The target is an HTH araC/xylS-type domain-containing protein from Prauserella muralis.

Target sequence: MSAMIGKDCGQPAVVLRAVRLMERDPRLGTEKLNALLREAGVGRAVFDDEFALYVGMAPYEYLRVLRLSQVHAELAAARPERTRPEAVARRWGFRYGTAFVRWYSQQFAELPAQTLRG

Starting antibody Fv, with heavy chain (HC) and light chain (LC) each numbered sequentially: VH: EVQLVESGGGLVQPGRSLRLSCAASGFTFFFYAMHWVRQVPGKGLEWVSGITRISDEIGYVKSVKGRFTISRDNAKNSLYLQMNSLRAEDTALYYCVKLEKLLGSPPTGLSWGQGTLVTVSS VL: DIQMTQSPSTLSASVGDRVTITCRASQSIGNNLAWYQQKPGKAPKFLIYKASRLRRGTPSRFSGSGDGTEFSLTISSLQPDDFATYYCLELSDVSFTFGQGTKVEIK

A model of the two together, with the target as the first chain:
């Protein structure tokens, strides 16, 4: 059953491959994604629709979720006195501001500083 | 913020089937493993089944294996439990449970729904 | 299969008492142990994860300790809000293992 999910109408197999590629590289660029789609013979519009259906969000949103998770993991493992949340966020492609803090707190139910203290 | 709303419980005869649903909101559903846990009123908690984010690993307690099927529909933010060949001992309050485990991190807790009551009796 | 055994099964105490509950795992689980609280008619409330780390919102009178196979939950000064049933549990992506519970009753 799981191998058959979405098989005929957007092929969950390509979505699962993309998910795994993104998880290995949360900063995945458009070029690598497009190469995967060309190899699979799947158009971008079809892929985006199937990705959103299966994952529940757009590919760029999922990549953001993955990068936020990397920030969280670094803050959770860090020494509070030697770590600045702003620098960790920047390493993962975020500008530290209101939008980043909103996305972070929506995902983790805590602020970056709270994770660091943790 | 995190909301888990179970439905589909009821009174059924032994040998019949029931399908439980759990509607999730307030978090990114795809990102979390999900579980069913049941409790006979006045008794302890019993884990029933769990499913990973992409449904690539599934677990069941021995007493339900082969009779119950857990599934999830990430597009609908929903968790399901198909319960076939129901028995009197399956009578319990069934909770939808979110494992508070972020990708790459250890679990930090559980979030629970309010439960849906399943009664299996003649 | 891992089994979790709690003791005592029931504990009577007065407000202000120091209360300790123990949990034994049938094989080593490292520090992968959580504690939660359940009151009648309510969903369980998570208190402690990784054996000793308080979940956000858990009062500081709660503490956990242990590693390997033996773990404890301590309430330093029991409050009226603390009488409940307490469970230890081990968590994974595809299974949970619960202890049988310890009911804390006010004397």
């Amino acid at each position: 059953m799981s191998a058959m999910i979405g098989k005929d109408c957007g092929q969950p197999a390509v979505v699962l491959r993309a998910v795994r590629l993104m998880e290995r590289d949360p900063r995945l660029g458009t070029e690598k994604l497009n190469a995967l789609l060309r190899e699979a013979g799947v158009g971008r519009a079809v892929f985006d629709d199937e990705f959103a259906l299966y994952v529940g969000m757009a590919p760029y949103e999922y990549l953001r979720v993955l990068r936020l998770s990397q920030v969280h993991a670094e803050l959770a493992a860090a020494r509070p006195e030697r770590t600045r949340p702003e620098a960790v966020a920047r390493r993962w492609g975020f500008r530290y501001g209101t939008a980043f803090v909103r996305w972070y707190s929506q995902q983790f139910a805590e602020l970056p500083a709270q994770t660091l203290r943790g | 913020e995190v909301q888990l709303v179970e439905s589909g419980g009821g009174l059924v005869q032994p040998g019949r089937s029931l399908r439980l649903s759990c509607a999730a909101s307030g978090f990114t559903f795809f990102f979390y493993a999900m579980h069913w846990v049941r409790q006979v009123p006045g008794k302890g908690l019993e884990w029933v089944s769990g499913i990973t984010r992409i449904s690539d690993e599934i677990g069941y307690v021995k007493s339900v294996k082969g009779r119950f099927t857990i599934s999830r529909d990430n597009a609908k933010n929903s968790l399901y439990l198909q319960m076939n060949s129901l028995r009197a001992e399956d009578t319990a309050l069934y909770y939808c449970v979110k494992l508070e485990k972020l990708l790459g991190s250890p679990p930090t807790g559980l979030s629970w729904g309010q439960g849906t009551l399943v009664t299996v009796s003649s | 299969d891992i089994q979790m055994t709690q003791s005592p099964s029931t504990l009577s105490a007065s407000v202000g008492d120091r209360v300790t509950i123990t949990c034994r795992a049938s094989q080593s689980i490292g520090n992968n142990l959580a504690w939660y609280q359940q009151k009648p008619g309510k969903a369980p409330k998570f208190l402690i994860y990784k054996a000793s780390r308080l979940r956000r919102g858990t009062p500081s009178r709660f503490s956990g300790s242990g590693d390997g196979t033996e773990f404890s939950l301590t309430i330093s000064s029991l409050q009226p809000d603390d009488f409940a049933t307490y469970y230890c549990l081990e968590l994974s992506d595809v299974s949970f293992t619960f202890g049988q519970g310890t009911k804390v009753e006010i004397k």

Every structure and binding outcome here is a computed prediction, and none comes from an experiment.

## Round 1

HC F31, in CDR-H1, rests on target V65, while LC R53, in CDR-L2, grazes target G118. How does HC F31I + LC R53I alter recognition of the target?

Prediction: Recognition worsens, and the starting design remains the baseline. No reliable pose emerges. Isoleucine may cover V65 less well than a flat ring, though either replacement could be responsible.

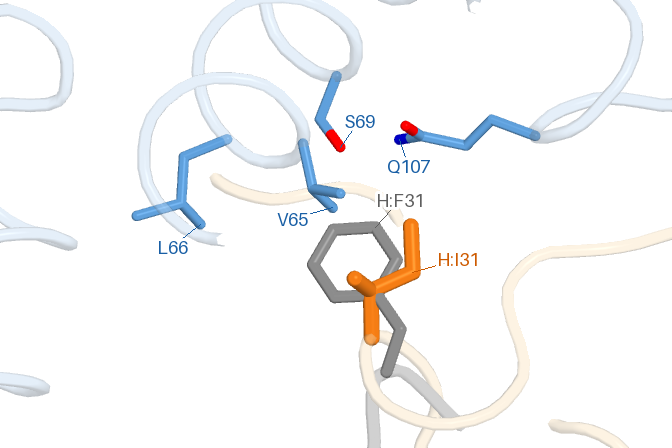
HC F31I near target V65 and L66, with the old side chain gray, the new one orange and target residues blue. In every panel, a dashed line is a polar contact in that particular model; the text follows the consensus of the predictions, so the two can differ.

## Round 2

HC T28 lies against target M57. HC R53, in CDR-H2, forms a salt bridge with target E23 and a hydrogen bond with Y62. Does HC T28N + R53H do anything to binding?

Prediction: Yes, it strengthens it, and both replacements enter the baseline. The pose shifts, HC N28 hydrogen-bonds to the backbone of target V55, and HC H53 to E23. The new backbone bond may help offset the lost salt bridge.

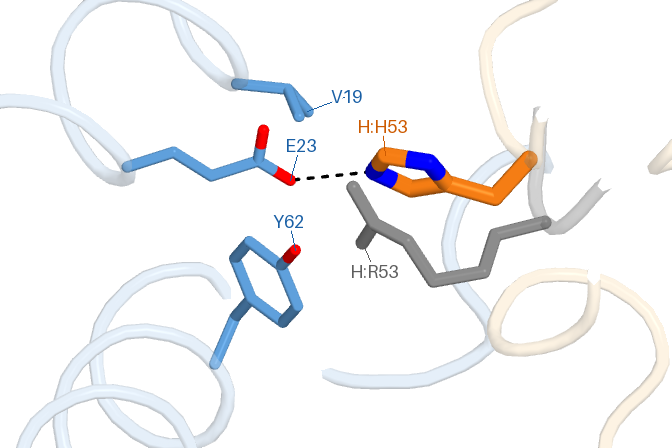
HC R53H with target V19, E23 and Y62.

## Round 3

HC F30 nestles among target V19, Y54, V55 and Y62. HC D56 pairs with target R20, and HC L103, in CDR-H3, brushes L66, S69 and F108. Is binding diminished in the HC F30Y + D56S + L103Y variant?

Prediction: Yes, greatly, so the baseline stands. The model cannot place this variant confidently. Serine gives up a charge pair, and the tyrosines may crowd their sites.

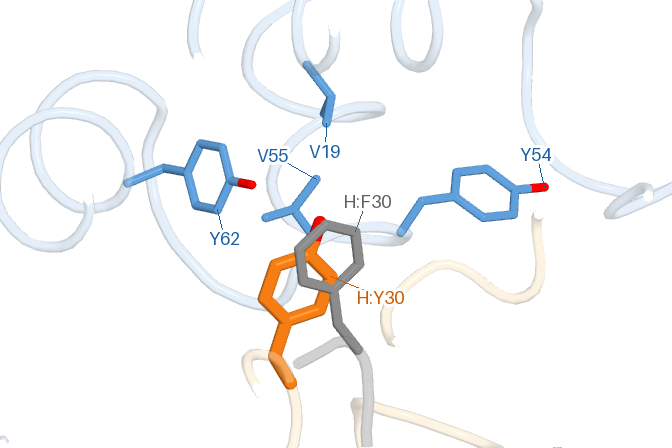
HC F30Y with target V19, Y54, V55 and Y62.

## Round 4

HC H53 hydrogen-bonds to target E23, and HC L103 sits lightly against L66, S69 and F108. Imagine the baseline with HC H53V + L103A. How would its affinity compare?

Prediction: Much lower, with no dependable pose, and the pair is dropped. Valine cannot hydrogen-bond to the glutamate, and alanine probably falls short of the target surface.

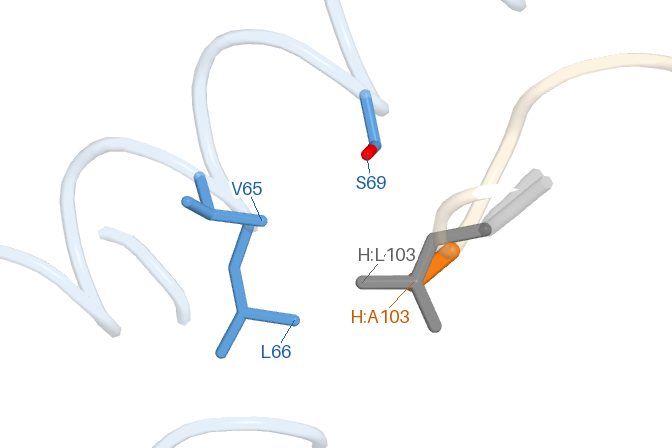
HC L103A with target V65, L66 and S69.

## Round 5

HC F30 occupies the hydrophobic patch around target V55 and Y62, while HC H53 engages E23. After HC F30L + H53L, does the binder attach better?

Prediction: No, far less well, and the baseline is kept. The docking is uncertain. Leucine preserves nonpolar character at HC 30, but at HC 53 it likely leaves the glutamate without a partner.

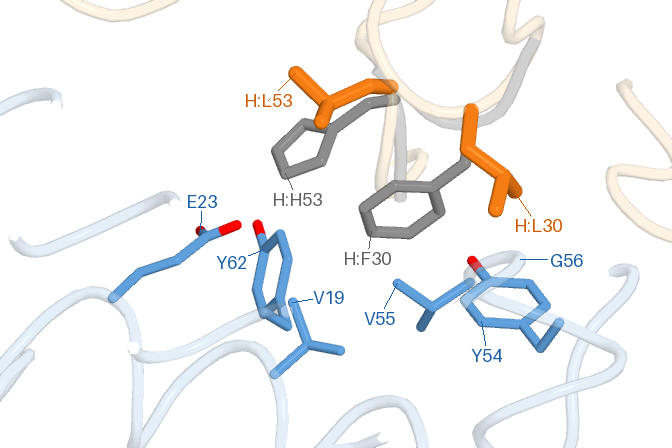
HC F30L + H53L laid onto the baseline pose, near target E23, V55 and Y62.

## Round 6

HC F30 contacts target V19, Y54, V55 and Y62, and HC F31 covers M57, Y62 and V65. HC S55 has no lasting contact. How does HC F30H + F31W + S55N alter recognition?

Prediction: Recognition worsens sharply, leaving the baseline in place. No convincing complex forms. Histidine may be too polar for this patch, or tryptophan too large.

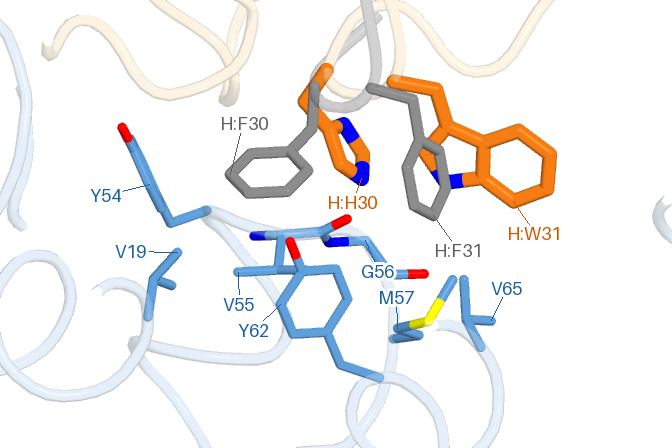
HC F30H + F31W laid onto the baseline pose, near target V55, M57, Y62 and V65.

## Round 7

HC I54, in CDR-H2, leans on target L16 and V19, and HC L103 skims L66, S69 and F108. Does HC I54W + L103S do anything to binding?

Prediction: Yes, it weakens it greatly, and neither replacement stays. The pose is unresolved. Tryptophan may overfill the space by the target helix, while serine removes nonpolar surface.

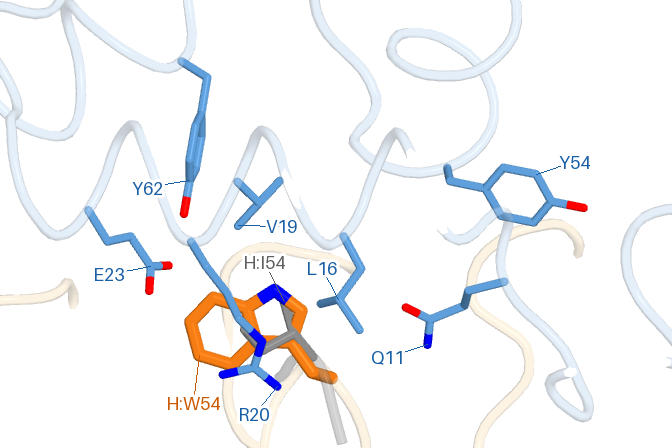
HC I54W with target L16, V19 and R20.

## Round 8

HC F30 fits against target V19, Y54, V55 and Y62, whereas HC S55 holds no steady contact. Is binding diminished in the HC F30W + S55W variant?

Prediction: Yes, severely, so the baseline holds. The model finds no trustworthy arrangement, perhaps because two bulky rings cannot be accommodated.

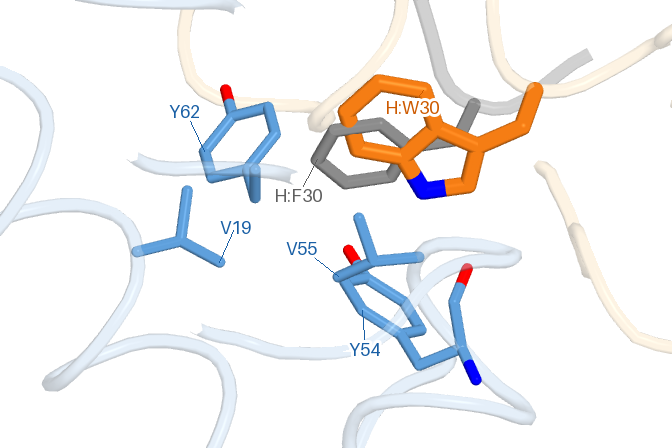
HC F30W laid onto the baseline pose, near target V19, Y54, V55 and Y62.

## Round 9

HC I54 meets target L16 and V19, and HC L103 just reaches L66, S69 and F108. Imagine the baseline with HC I54L + L103I. How would its affinity compare?

Prediction: Roughly unchanged, and the baseline stays. HC L54 keeps both contacts, HC I103 settles on target L66, and framework HC A75 gains target Y54. Preserving size and hydrophobicity probably explains the tolerance.

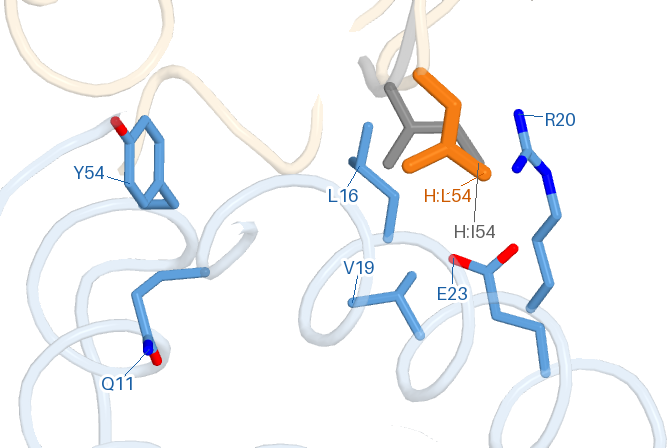
HC I54L with target L16, V19 and Y54.

## Round 10

HC D56 forms a salt bridge with target R20, and HC L102 grazes target Q107 and F108. After HC D56Y + L102F, does the binder attach better?

Prediction: No, less well, and the pair is set aside. In a shifted pose, HC Y56 lies against target R20 and HC F102 against V65 and Q107. The added packing apparently fails to repay the lost charge pair.

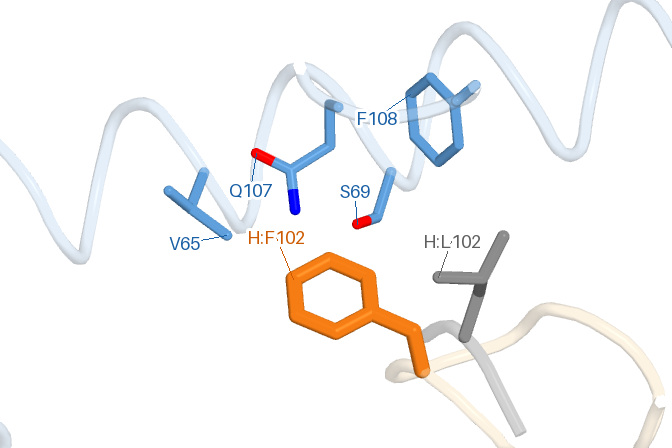
HC L102F with target V65, Q107 and F108.

## Round 11

HC H53 and D56 make polar links to target E23 and R20, respectively. How does HC H53N + D56Y alter recognition?

Prediction: Recognition worsens greatly, and the baseline is retained. No clear pose remains. Tyrosine cannot form the salt bridge, and asparagine, though polar, may not reach E23 as histidine does.

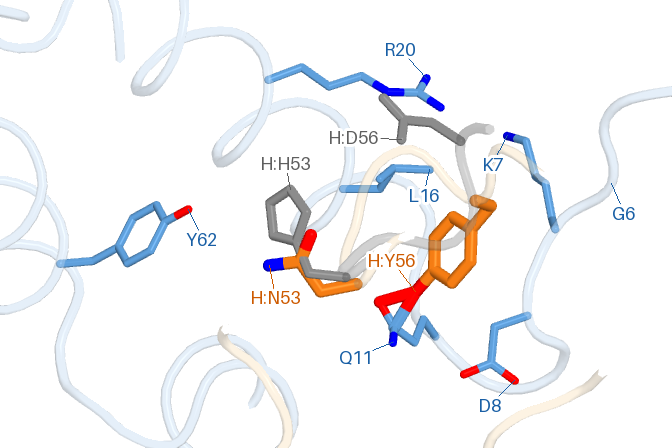
HC H53N + D56Y near target L16, R20 and Y62.

## Round 12

HC F30 presses into target V19, Y54, V55 and Y62, while HC G104, in CDR-H3, scarcely meets target A73. Does HC F30N + G104E do anything to binding?

Prediction: Yes, it weakens it considerably, and both are discarded. Placement is unreliable, possibly because polar and charged groups now face nonpolar surfaces.

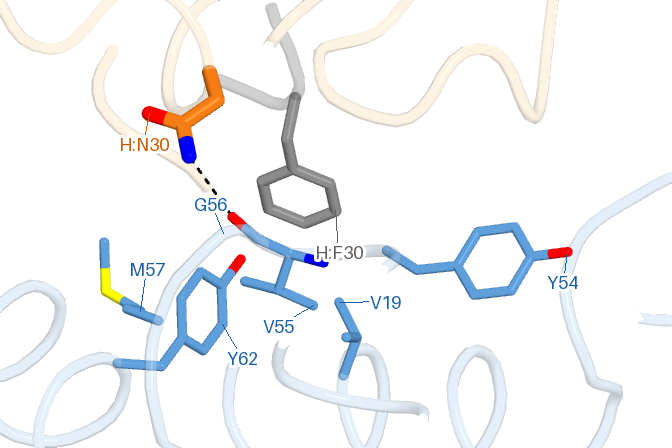
HC F30N with target V19, Y54, V55 and Y62.

## Round 13

HC F30 still sits among target V19, Y54, V55 and Y62, with HC G104 at the edge of A73. Is binding diminished in the HC F30V + G104P variant?

Prediction: No, it is greatly enhanced, and this becomes the baseline. The pose shifts, with HC V30 against target V55, M57 and Y62, and HC P104 against S69, Q70 and A73. HC N28 and Y32 gain hydrogen bonds to target Q107, HC F31 reaches L66, and HC A75 leaves L53. Proline may stiffen the loop while compact valine permits the new fit, but their contributions cannot be separated.

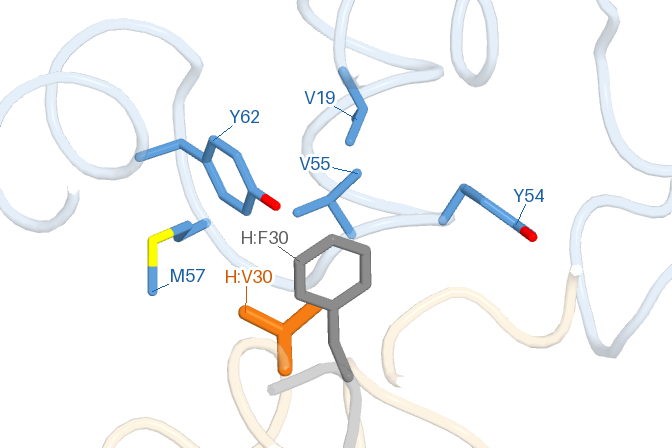
HC F30V with target V55, M57 and Y62.

## Round 14

The backbone of HC L103 now hydrogen-bonds to target S69. HC S105 brushes target H72 and A73, and LC R56 forms a salt bridge with target E110. Imagine the baseline with HC L103F + S105T + LC R56K. How would its affinity compare?

Prediction: Much lower, so none is adopted. The model settles on no firm pose. Extra bulk may displace CDR-H3, and lysine, although still positive, may pair less well.

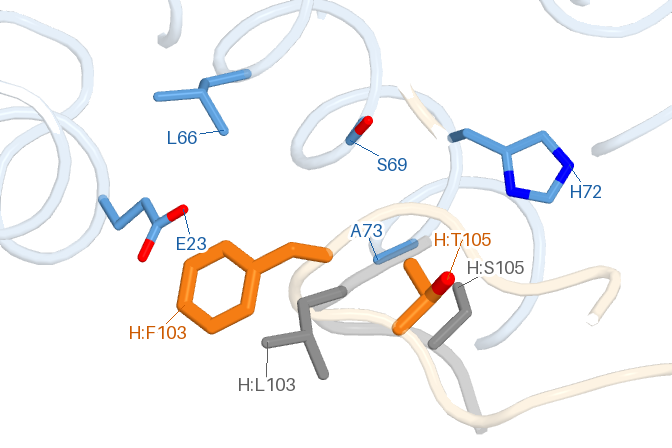
HC L103F + S105T with target L66, S69, H72 and A73.

## Round 15

HC I54 rests on target L16 and V19. Neither HC E100 nor LC F96, in CDR-L3, touches the target consistently. After HC I54L + E100N + LC F96L, does the binder attach better?

Prediction: Yes, it attaches better, and all three join the baseline. HC L54 keeps its contacts and adds target V55, while the other two still make no steady contact. Leucine may suit the shifted pose, but indirect effects of its companions could matter too.

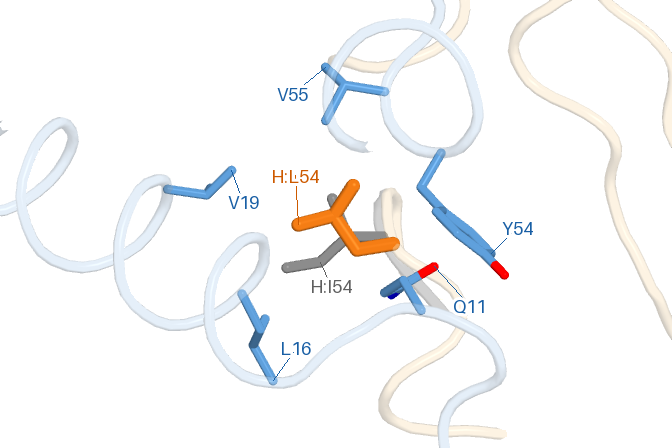
HC I54L with target L16, V19 and V55.

## What the target wants

The best design carries HC T28N + F30V + R53H + I54L + E100N + G104P + LC F96L. It has a confidently modelled interface and is predicted to bind far better than the start.

Final sequence: VH: EVQLVESGGGLVQPGRSLRLSCAASGFNFVFYAMHWVRQVPGKGLEWVSGITHLSDEIGYVKSVKGRFTISRDNAKNSLYLQMNSLRAEDTALYYCVKLNKLLPSPPTGLSWGQGTLVTVSS VL: DIQMTQSPSTLSASVGDRVTITCRASQSIGNNLAWYQQKPGKAPKFLIYKASRLRRGTPSRFSGSGDGTEFSLTISSLQPDDFATYYCLELSDVSLTFGQGTKVEIK

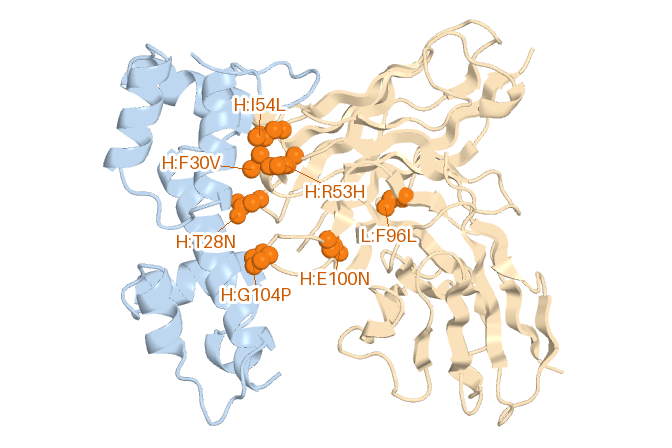
The final complex, with the target pale blue, the binder pale orange and side chains that differ from the start as orange spheres.

The predictions favor a nonpolar core: compact valine at HC 30 against target V55 and Y62, phenylalanine at HC 31 over M57, Y62, V65 and L66, and leucine at HC 54 on L16, V19 and V55. Around it, they favor histidine at HC 53 for target E23 and Y62, aspartate at HC 56 for R20, and hydrogen bonds from HC N28 and Y32 to Q107. In CDR-H3, leucines at HC 102 and 103 and proline at HC 104 follow the target helix around S69.

Since replacements always come in groups, the cautions are tentative. The predictions disfavor tryptophan in CDR-H1 or CDR-H2, polar side chains at HC 30, aliphatic ones at HC 53, loss of the charge at HC 56, and small or aromatic residues at HC 103.